An antibody Fv against a NIPSNAP domain-containing protein from Paenibacillus solanacearum

The target is a NIPSNAP domain-containing protein from Paenibacillus solanacearum, and the site considered here sets two chemical problems side by side. One part is helical and largely greasy, with Trp21, Met25, Ala28, Ala78 and Trp82 exposed to a partner. The other is a polar loop where Glu67 and Arg69, of opposite charge, lie close together in sequence. Between them run Pro71, Glu72 and Gln74, which offer both side chains and backbone polar groups. A binder has to bury the greasy part while giving the charged part suitable partners.

The binder is an antibody Fv, a heavy chain (HC) paired with a light chain (LC). Binder residues carry the HC or LC label below, and target residues are called such. Numbering runs sequentially along each chain as shown, not by an antibody scheme. The structures and binding outcomes described here all come from a structure prediction model; none was measured.

Target sequence: MCIVFVEYKIGAEHREAYVSWMRGMQAAHPQMEWYEGTEQPGLFVEIWHGLRGEPYRAMQAARRGEEVRQPEWQGWDAMVPWVPGGKDKIHIWQFEKVK
Starting design: VH: EVQLQESGPSLVKPSQTLSLTCSVTGDSVTSGRRSWIRKFPGNKLEYMGYIWSDGYTYYHPSLKSRISITRDTSKNQYYLQLNSVTTEDTATYYCASRKGEVWGAGTTVTVSS VL: DIVLTQSPATLSVTPGDSVSLSCRASQSVKYLLHWYQQKSHESPRLLIKYIPVRLSGIPSRFSGSGSGTDFTLSINSVETEDFGMYFCQQARENPYTFGGGTKLEIK

Folding the sequences together gives this model.
Amino acid sequence: MCIVFVEYKIGAEHREAYVSWMRGMQAAHPQMEWYEGTEQPGLFVEIWHGLRGEPYRAMQAARRGEEVRQPEWQGWDAMVPWVPGGKDKIHIWQFEKVK
Amino acid sequence: EVQLQESGPSLVKPSQTLSLTCSVTGDSVTSGRRSWIRKFPGNKLEYMGYIWSDGYTYYHPSLKSRISITRDTSKNQYYLQLNSVTTEDTATYYCASRKGEVWGAGTTVTVSS
Amino acid sequence: DIVLTQSPATLSVTPGDSVSLSCRASQSVKYLLHWYQQKSHESPRLLIKYIPVRLSGIPSRFSGSGSGTDFTLSINSVETEDFGMYFCQQARENPYTFGGGTKLEIK
């Protein structure tokens, strides 16, 4: 069992555009949970369940602005201008459940 | 700034091959998907096909037997070849890139005897 | 092929009116829908890339909404430069397809 953890900040001036966009992205990806820091406004976390292998690598590439052919990962680079520090501040890690 | 420009004949006879060139400036022809789209009389748009950054091509099924999209990285160009044209291929042809963010000005091609 | 049906075919308005253009898909395209504007003698101009993301440089009076099969392009307070053709295009599956267009004309 694995999860993919995604973490980034969204600039305050971009919050409304980001939330509107992410509602649509989450609806298209029901395996993803979407959270905001309770003590850190503008810090967002995504938890992806079961994302591994080629789909995981495609998601990473799409977030960083690479063109990918998989339709489910199209448009994910729209968030990059909203993140202070750009694509390098979109942190993505895969974790395995500890036995 | 990325710019695309179509070039080629404005008149082609039926049964001949239509050949168009898209010249790319301000970007590498291999830096993303490069597409051909045409607009028929009556404002109907058709996505003809594309060539991807790694050379993978996709063609509309109705055109697959007679279409070819290729590129030349040394000239920074990509090409449309449409064989065995009929009057139904009369259209304005556009090259486009970056998933439709940048279009050429279009070139009108008439297929007539 | 996924068929996109746009309505109305023609929409006549006075500058300052707010309007909504409809695009309906024959099967779900999720958020993978684009909106284009094409004025007379110009190439198409991308307005909305993957609902609801407006491209940089597109006036805020344009907005895209919807998901799945039902989509709307809204123009709040139409300006004289907005008149022309509007097309939706799906990018969910090959072949990519366009709607038949809506002509926005000045009443």
């Amino acid at each position: 069992m694995c999860i993919v953890f995604v973490e980034y900040k969204i600039g305050a001036e971009h919050r409304e555009a980001y939330v509107s966009w992410m509602r649509g992205m989450q609806a298209a990806h029901p395996q993803m949970e979407w959270y905001e820091g309770t003590e850190q406004p503008g810090l967002f976390v995504e938890i992806w369940h079961g994302l591994r292998g080629e789909p995981y690598r495609a998601m990473q590439a799409a977030r960083r602005g690479e063109e990918v052919r998989q339709p489910e990962w199209q448009g994910w680079d729209a968030m990059v201008p909203w993140v202070p520090g750009g694509k390098d501040k979109i942190h993505i890690w895969q974790f395995e459940k500890v036995k | 700034e990325v710019q695309l420009q179509e070039s080629g004949p404005s008149l082609v006879k039926p049964s001949q091959t239509l050949s168009l060139t898209c010249s790319v400036t301000g970007d590498s022809v291999t830096s993303g998907r490069r597409s051909w789209i045409r607009k028929f009389p009556g404002n109907k748009l058709e996505y003809m096909g594309y060539i991807w950054s790694d050379g993978y091509t996709y063609y509309h099924p109705s055109l697959k037997s007679r279409i070819s999209i290729t590129r030349d990285t040394s000239k920074n160009q990509y090409y449309l070849q449409l064989n065995s044209v009929t009057t139904e291929d009369t259209a304005t042809y556009y090259c486009a890139s970056r998933k439709g963010e940048v279009w050429g000005a279009g070139t009108t091609v008439t297929v007539s005897s | 092929d996924i068929v996109l049906t746009q309505s109305p075919a023609t929409l006549s308005v006075t500058p300052g009116d707010s309007v909504s253009l409809s695009c309906r898909a024959s099967q779900s395209v999720k958020y993978l829908l684009h909106w284009y504007q094409q004025k007379s003698h110009e190439s198409p101009r991308l307005l909305i890339k993957y609902i609801p993301v407006r491209l940089s440089g597109i006036p805020s009076r344009f907005s895209g909404s919807g998901s799945g099969t039902d989509f709307t392009l809204s123009i709040n307070s139409v300006e004289t430069e907005d008149f022309g053709m509007y097309f939706c295009q799906q990018a969910r599956e090959n072949p990519y397809t366009f709607g038949g267009g809506t002509k926005l004309e000045i009443k």

In the starting model, the heavy chain covers the loop. HC Trp52 lies against target Glu67, Val68 and Arg69, HC Asp54 forms a salt bridge with target Arg69, and HC Tyr56 rests on the same arginine. The light chain covers the helices, with LC Tyr31 and LC Tyr50 around target Met25, Ala28, Gln74 and Gly75, and LC Pro52 and LC Val53 against target Trp21. Each step below is compared with the baseline, the best design so far.

The first step is HC Arg33Met, in CDR-H1. HC Arg33 reaches the target through its backbone, which hydrogen-bonds to target Glu67. The comment attached to HC Arg33Met is that it is predicted to help binding, so it joins the baseline. HC Met33 keeps the backbone hydrogen bond, and neighboring HC Ser53 now hydrogen-bonds to target Glu67 through both backbone and side chain. HC Lys99 loses its contacts with target Glu67 and Gln74, and HC Trp52 loses target Val68. The kept bond does not need the arginine side chain, which may be why an uncharged residue is acceptable here.

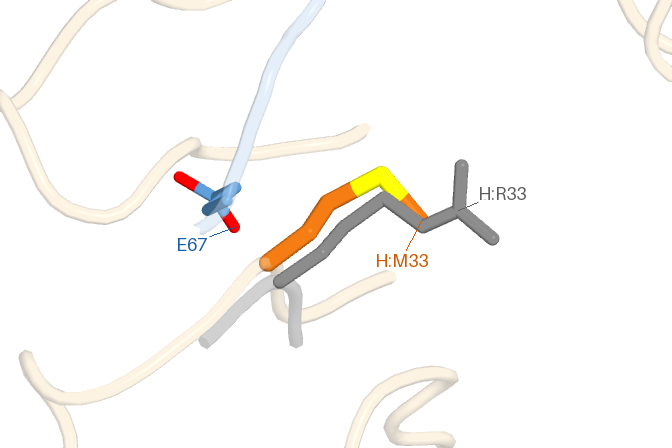
Close-up of HC Arg33Met, with the old side chain in gray, the new one in orange and target Glu67 in blue. These views use one predicted model apiece and draw its polar contacts as dashes; the text goes by what most predictions agree on, which may be fewer bonds.

The next step is HC Ser53Lys, in CDR-H2. HC Ser53 holds target Glu67 with one hydrogen bond from its backbone and another from its side chain. Should the binder carry HC Ser53Lys, its affinity for the target is predicted to fall, and the baseline stays as it was. HC Lys53 makes a single side-chain hydrogen bond to the backbone of target Glu67. HC Arg98 gains a salt bridge with that glutamate, and HC Trp52 regains target Val68, yet neither makes up the difference. A small polar residue probably suits this spot better than a long charged one.

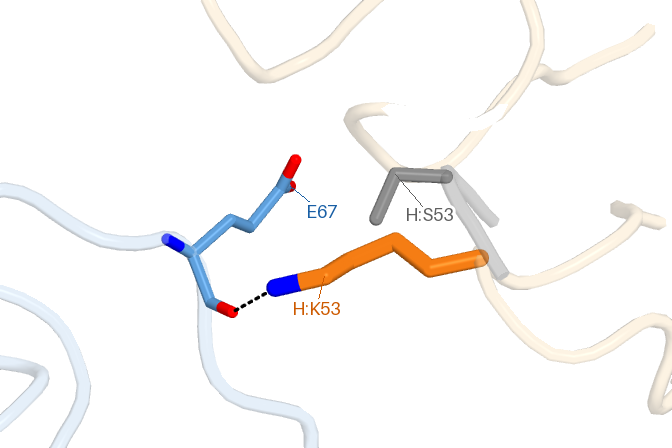
Close-up of HC Ser53Lys beside target Glu67.

Next comes HC Gly32Arg, in CDR-H1. HC Gly32 has no side chain and only grazes target Glu67. Set against the baseline, HC Gly32Arg is predicted to match it, so the glycine is kept. HC Arg32 hydrogen-bonds to the backbone of target Gly65, and HC Lys99 recovers a hydrogen bond to target Gln74. The contacts alone don't explain why these additions bring no predicted benefit.

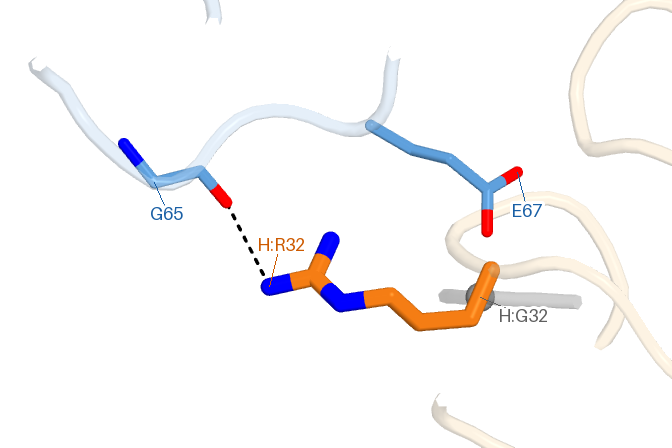
Close-up of HC Gly32Arg with target Gly65 and Glu67.

HC Asp54Ala follows, in CDR-H2. HC Asp54 forms the salt bridge with target Arg69. The comment attached to HC Asp54Ala is that it is predicted to hurt binding badly, and the aspartate remains. With alanine, the model no longer settles on a reliable placement of the binder, so there are no new contacts to interpret. The likely reason is charge: alanine offers target Arg69 no negative partner.

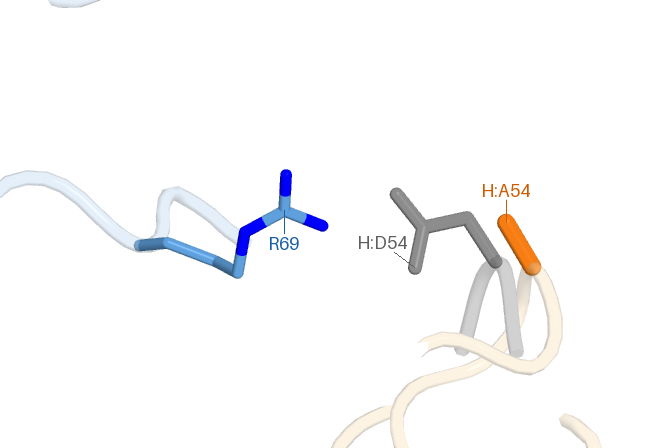
Close-up of HC Asp54Ala near target Arg69, with the variant laid onto the earlier design's pose.

HC Tyr56Gly concerns another residue at the same arginine. The ring of HC Tyr56 sits against target Arg69. Should the binder carry HC Tyr56Gly, its affinity for the target is predicted to hold about steady, and the tyrosine is retained in the baseline. HC Gly56 has only a marginal contact with target Arg69. The aromatic contact therefore appears to add little, perhaps because the salt bridge from HC Asp54 already engages this residue.

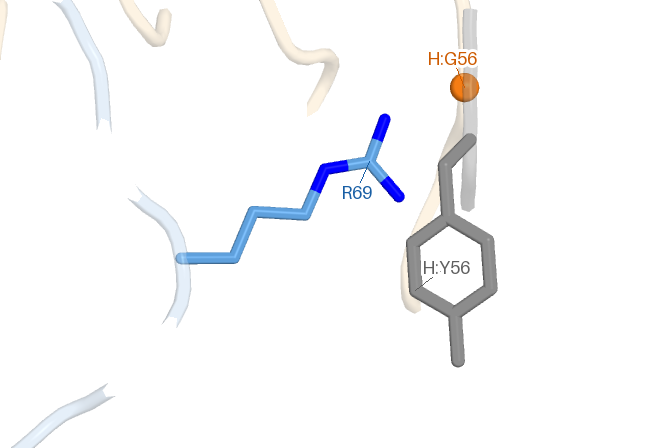
Close-up of HC Tyr56Gly near target Arg69.

The light chain comes next, with LC Tyr50Ser in CDR-L2. LC Tyr50 hydrogen-bonds to target Gln74 and lies across target Gln74 and Gly75. Set against the baseline, LC Tyr50Ser is predicted to fall far short of it, and the tyrosine stays. The model gives no dependable arrangement of the complex with serine. Serine keeps a hydroxyl but lacks the large aromatic ring, so the lost bulk is a plausible cause.

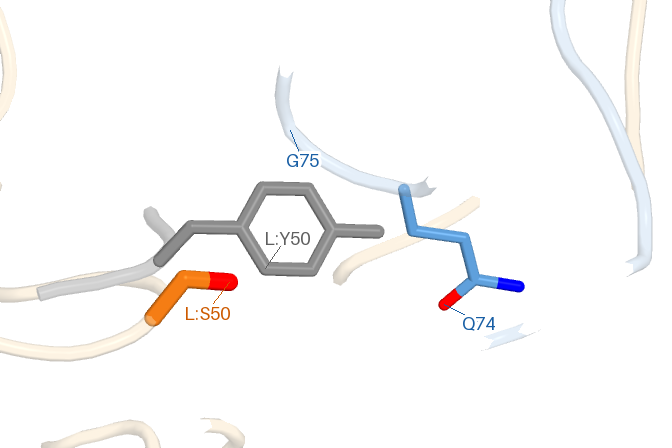
Close-up of LC Tyr50Ser with target Gln74 and Gly75.

LC Leu32Phe is in CDR-L1. LC Leu32 makes nonpolar contact with target Pro71 and Gln74. The comment attached to LC Leu32Phe is that it is predicted to hurt binding severely, so leucine is kept. Here too the predicted placement is too uncertain to read contacts from. Phenylalanine is also greasy but larger, which suggests that size, not a lack of greasiness, is the difficulty.

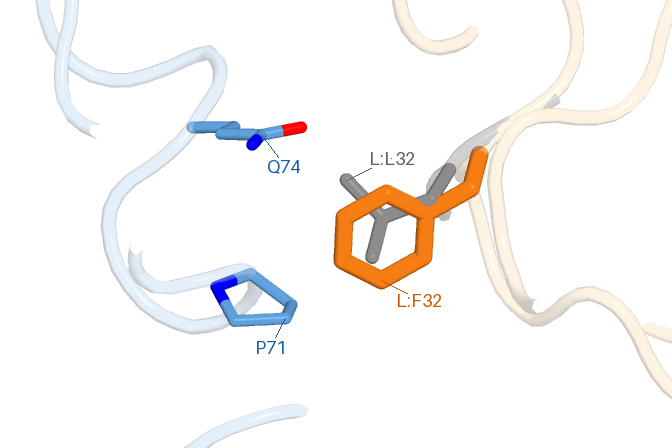
Close-up of LC Leu32Phe with target Pro71 and Gln74.

LC Leu32Thr puts a smaller, more polar side chain at the same position, again in place of the leucine that touches target Pro71 and Gln74. Should the binder carry LC Leu32Thr, its affinity for the target is predicted to stay about level, and the baseline does not change. LC Thr32 keeps only a slight contact with target Pro71. Leucine's greasy contact thus seems dispensable, and a modest polar side chain is tolerated.

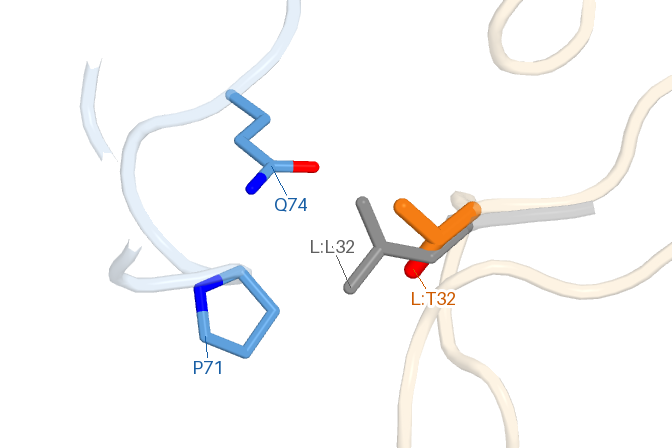
Close-up of LC Leu32Thr with target Pro71 and Gln74.

LC Val53Ala trims a side chain in CDR-L2. LC Val53 sits against target Trp21 and Ala78. Set against the baseline, LC Val53Ala is predicted to do far worse, and valine stays. LC Ala53 has no consistent contact with the target. Alanine is nonpolar too, but it is probably too small to cover this greasy patch.

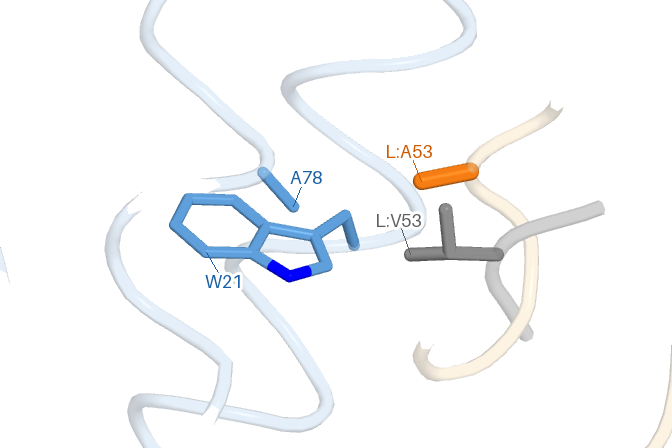
Close-up of LC Val53Ala with target Trp21 and Ala78.

LC Leu32Asn returns to the CDR-L1 position where leucine touches target Pro71 and Gln74. The comment attached to LC Leu32Asn is that it is predicted to help binding, and it is carried forward with HC Arg33Met. The side chain of LC Asn32 hydrogen-bonds to the backbone of target Pro71. That bond is a likely reason for the gain, since LC Thr32 is also polar but shows no such bond and only holds level.

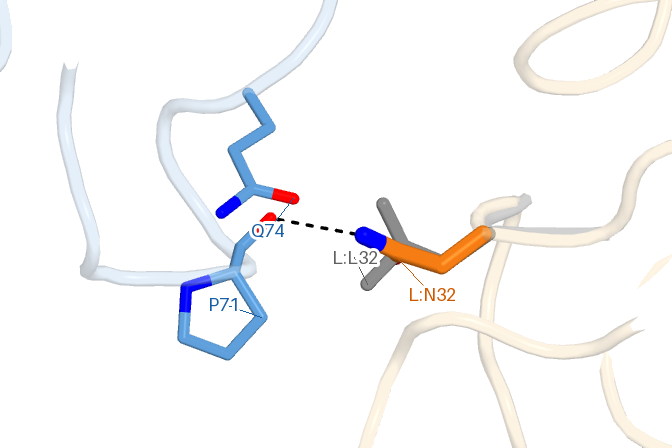
Close-up of LC Leu32Asn with target Pro71 and Gln74.

LC Glu93Ser is in CDR-L3. LC Glu93 has no lasting contact with the target. Should the binder carry LC Glu93Ser, its affinity for the target is predicted to be about the same, and glutamate is kept. LC Ser93 makes no lasting contact either. A residue this detached from the target would be expected to have little influence, even when its charge is removed.

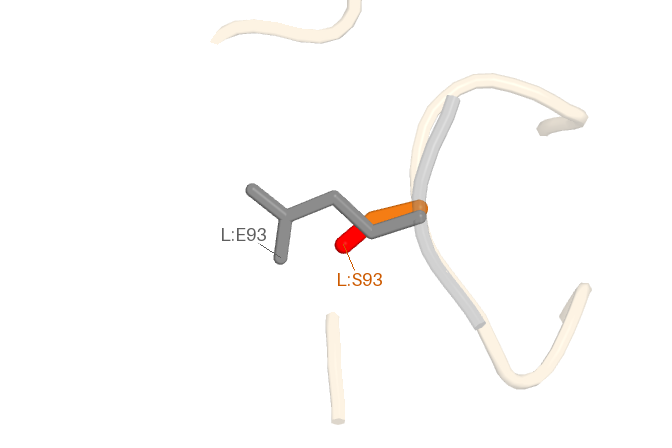
Close-up of LC Glu93Ser, with no target residue close enough to be drawn.

HC Gly32Arg comes up again, now with LC Asn32 in the baseline. HC Gly32 still does no more than graze target Glu67. Set against this newer baseline, HC Gly32Arg is again predicted to perform about equally, and the glycine stays once more. HC Arg32 hydrogen-bonds to the backbone of target Gly65 as before, this time without the added HC Lys99 contact. One more hydrogen bond at this edge seems to be worth little in either background.

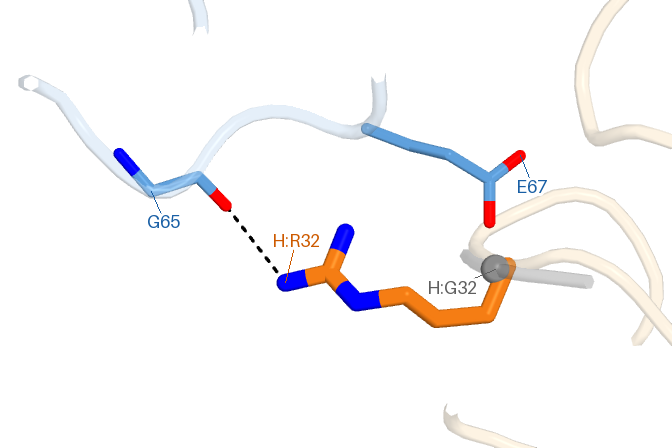
Close-up of HC Gly32Arg on the newer baseline, with target Gly65 and Glu67.

LC Arg92Tyr is in CDR-L3, where LC Arg92 lies against target Pro71. The comment attached to LC Arg92Tyr is that it is predicted to hurt binding, so arginine remains. LC Tyr92 still lies against target Pro71, so the contacts do not account for the drop. Losing the positive charge may matter, but nothing in the model shows that directly.

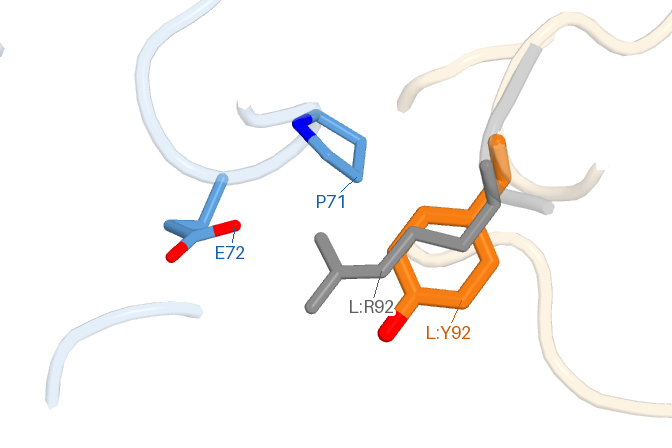
Close-up of LC Arg92Tyr with target Pro71 and Glu72.

LC Pro52Val is in CDR-L2, where LC Pro52 rests on target Trp21. Should the binder carry LC Pro52Val, its affinity for the target is predicted to rise, and the mutation enters the baseline. LC Val52 touches target Ser20 as well as Trp21, and LC Val53 now reaches target Trp82. LC Tyr50 exchanges its hydrogen bond to target Gln74 for one to the backbone of target Gly75, while HC Arg98 gains a hydrogen bond to target Gln74. The wider nonpolar contact around the tryptophans probably contributes, though the several shifts cannot be weighed separately.

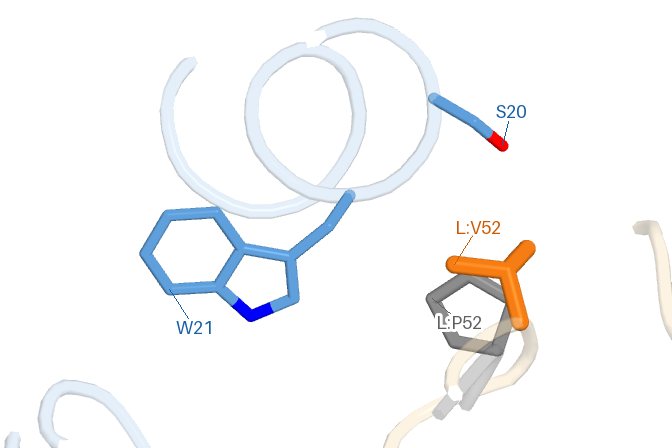
Close-up of LC Pro52Val with target Ser20 and Trp21.

LC Val52Asp places a charge at the same position, replacing the valine that touches target Ser20 and Trp21. Set against the baseline, LC Val52Asp is predicted to be far weaker, and valine is kept. LC Asp52 has only faint contact with those two residues, and LC Val53 loses both target Trp21 and Trp82. A negative charge is likely a poor match for this greasy surface.

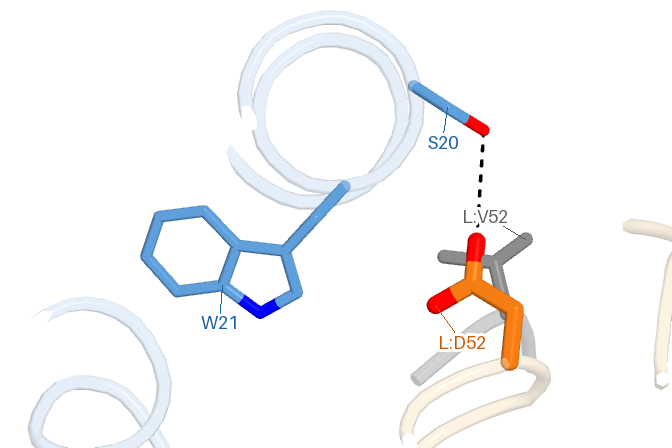
Close-up of LC Val52Asp with target Ser20 and Trp21.

The best design overall is therefore the baseline carrying HC Arg33Met, LC Leu32Asn and LC Pro52Val. It is predicted to bind far better than the starting design, and its modelled interface is a confident one.

Final design: VH: EVQLQESGPSLVKPSQTLSLTCSVTGDSVTSGMRSWIRKFPGNKLEYMGYIWSDGYTYYHPSLKSRISITRDTSKNQYYLQLNSVTTEDTATYYCASRKGEVWGAGTTVTVSS VL: DIVLTQSPATLSVTPGDSVSLSCRASQSVKYNLHWYQQKSHESPRLLIKYIVVRLSGIPSRFSGSGSGTDFTLSINSVETEDFGMYFCQQARENPYTFGGGTKLEIK

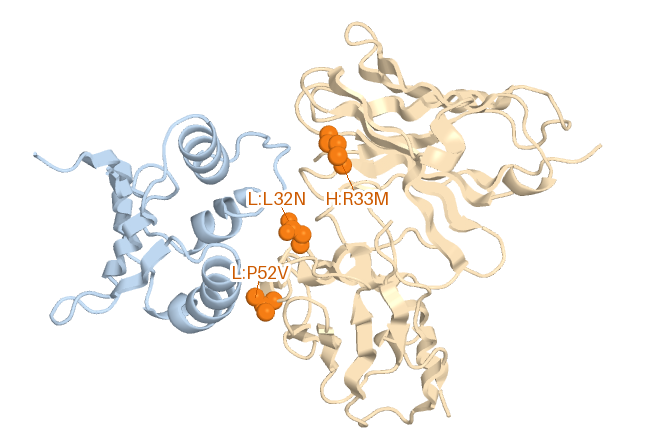
The whole final complex, with the target in pale blue, the binder in pale orange and the side chains that differ from the start as orange spheres.

Taken together, the predictions favor a binder that treats the two halves of this site differently. At the charged loop, HC 54 needs a negative side chain for target Arg69; removing it is among the most damaging changes. HC 53 favors a small polar residue such as serine beside target Glu67, and lysine is worse despite its opposite charge. HC 33 does better as methionine than as arginine, although its contact runs through the backbone and the reason for the gain stays uncertain.

On the helical side, LC 53 needs a nonpolar side chain larger than alanine, and valine fills that role against target Trp21. LC 52 also favors valine, with proline workable and aspartate strongly disfavored. LC 50 needs the bulk of tyrosine rather than a small serine. In between, LC 32 favors asparagine, which can bond to the backbone of target Pro71; threonine and leucine are acceptable, but phenylalanine is not. LC 92 favors arginine over tyrosine, for reasons the contacts leave open.

HC 32, HC 56 and LC 93 tolerate the changes tried, so they are better places to adjust other properties than to seek affinity. The things to avoid are a negative charge against the tryptophan patch, a shortened side chain where the greasy contact depends on it, and the loss of the negative partner for target Arg69. An added hydrogen bond is no guarantee of a gain: the one from HC Arg32 brings no predicted benefit, while the one from LC Asn32 accompanies a predicted improvement.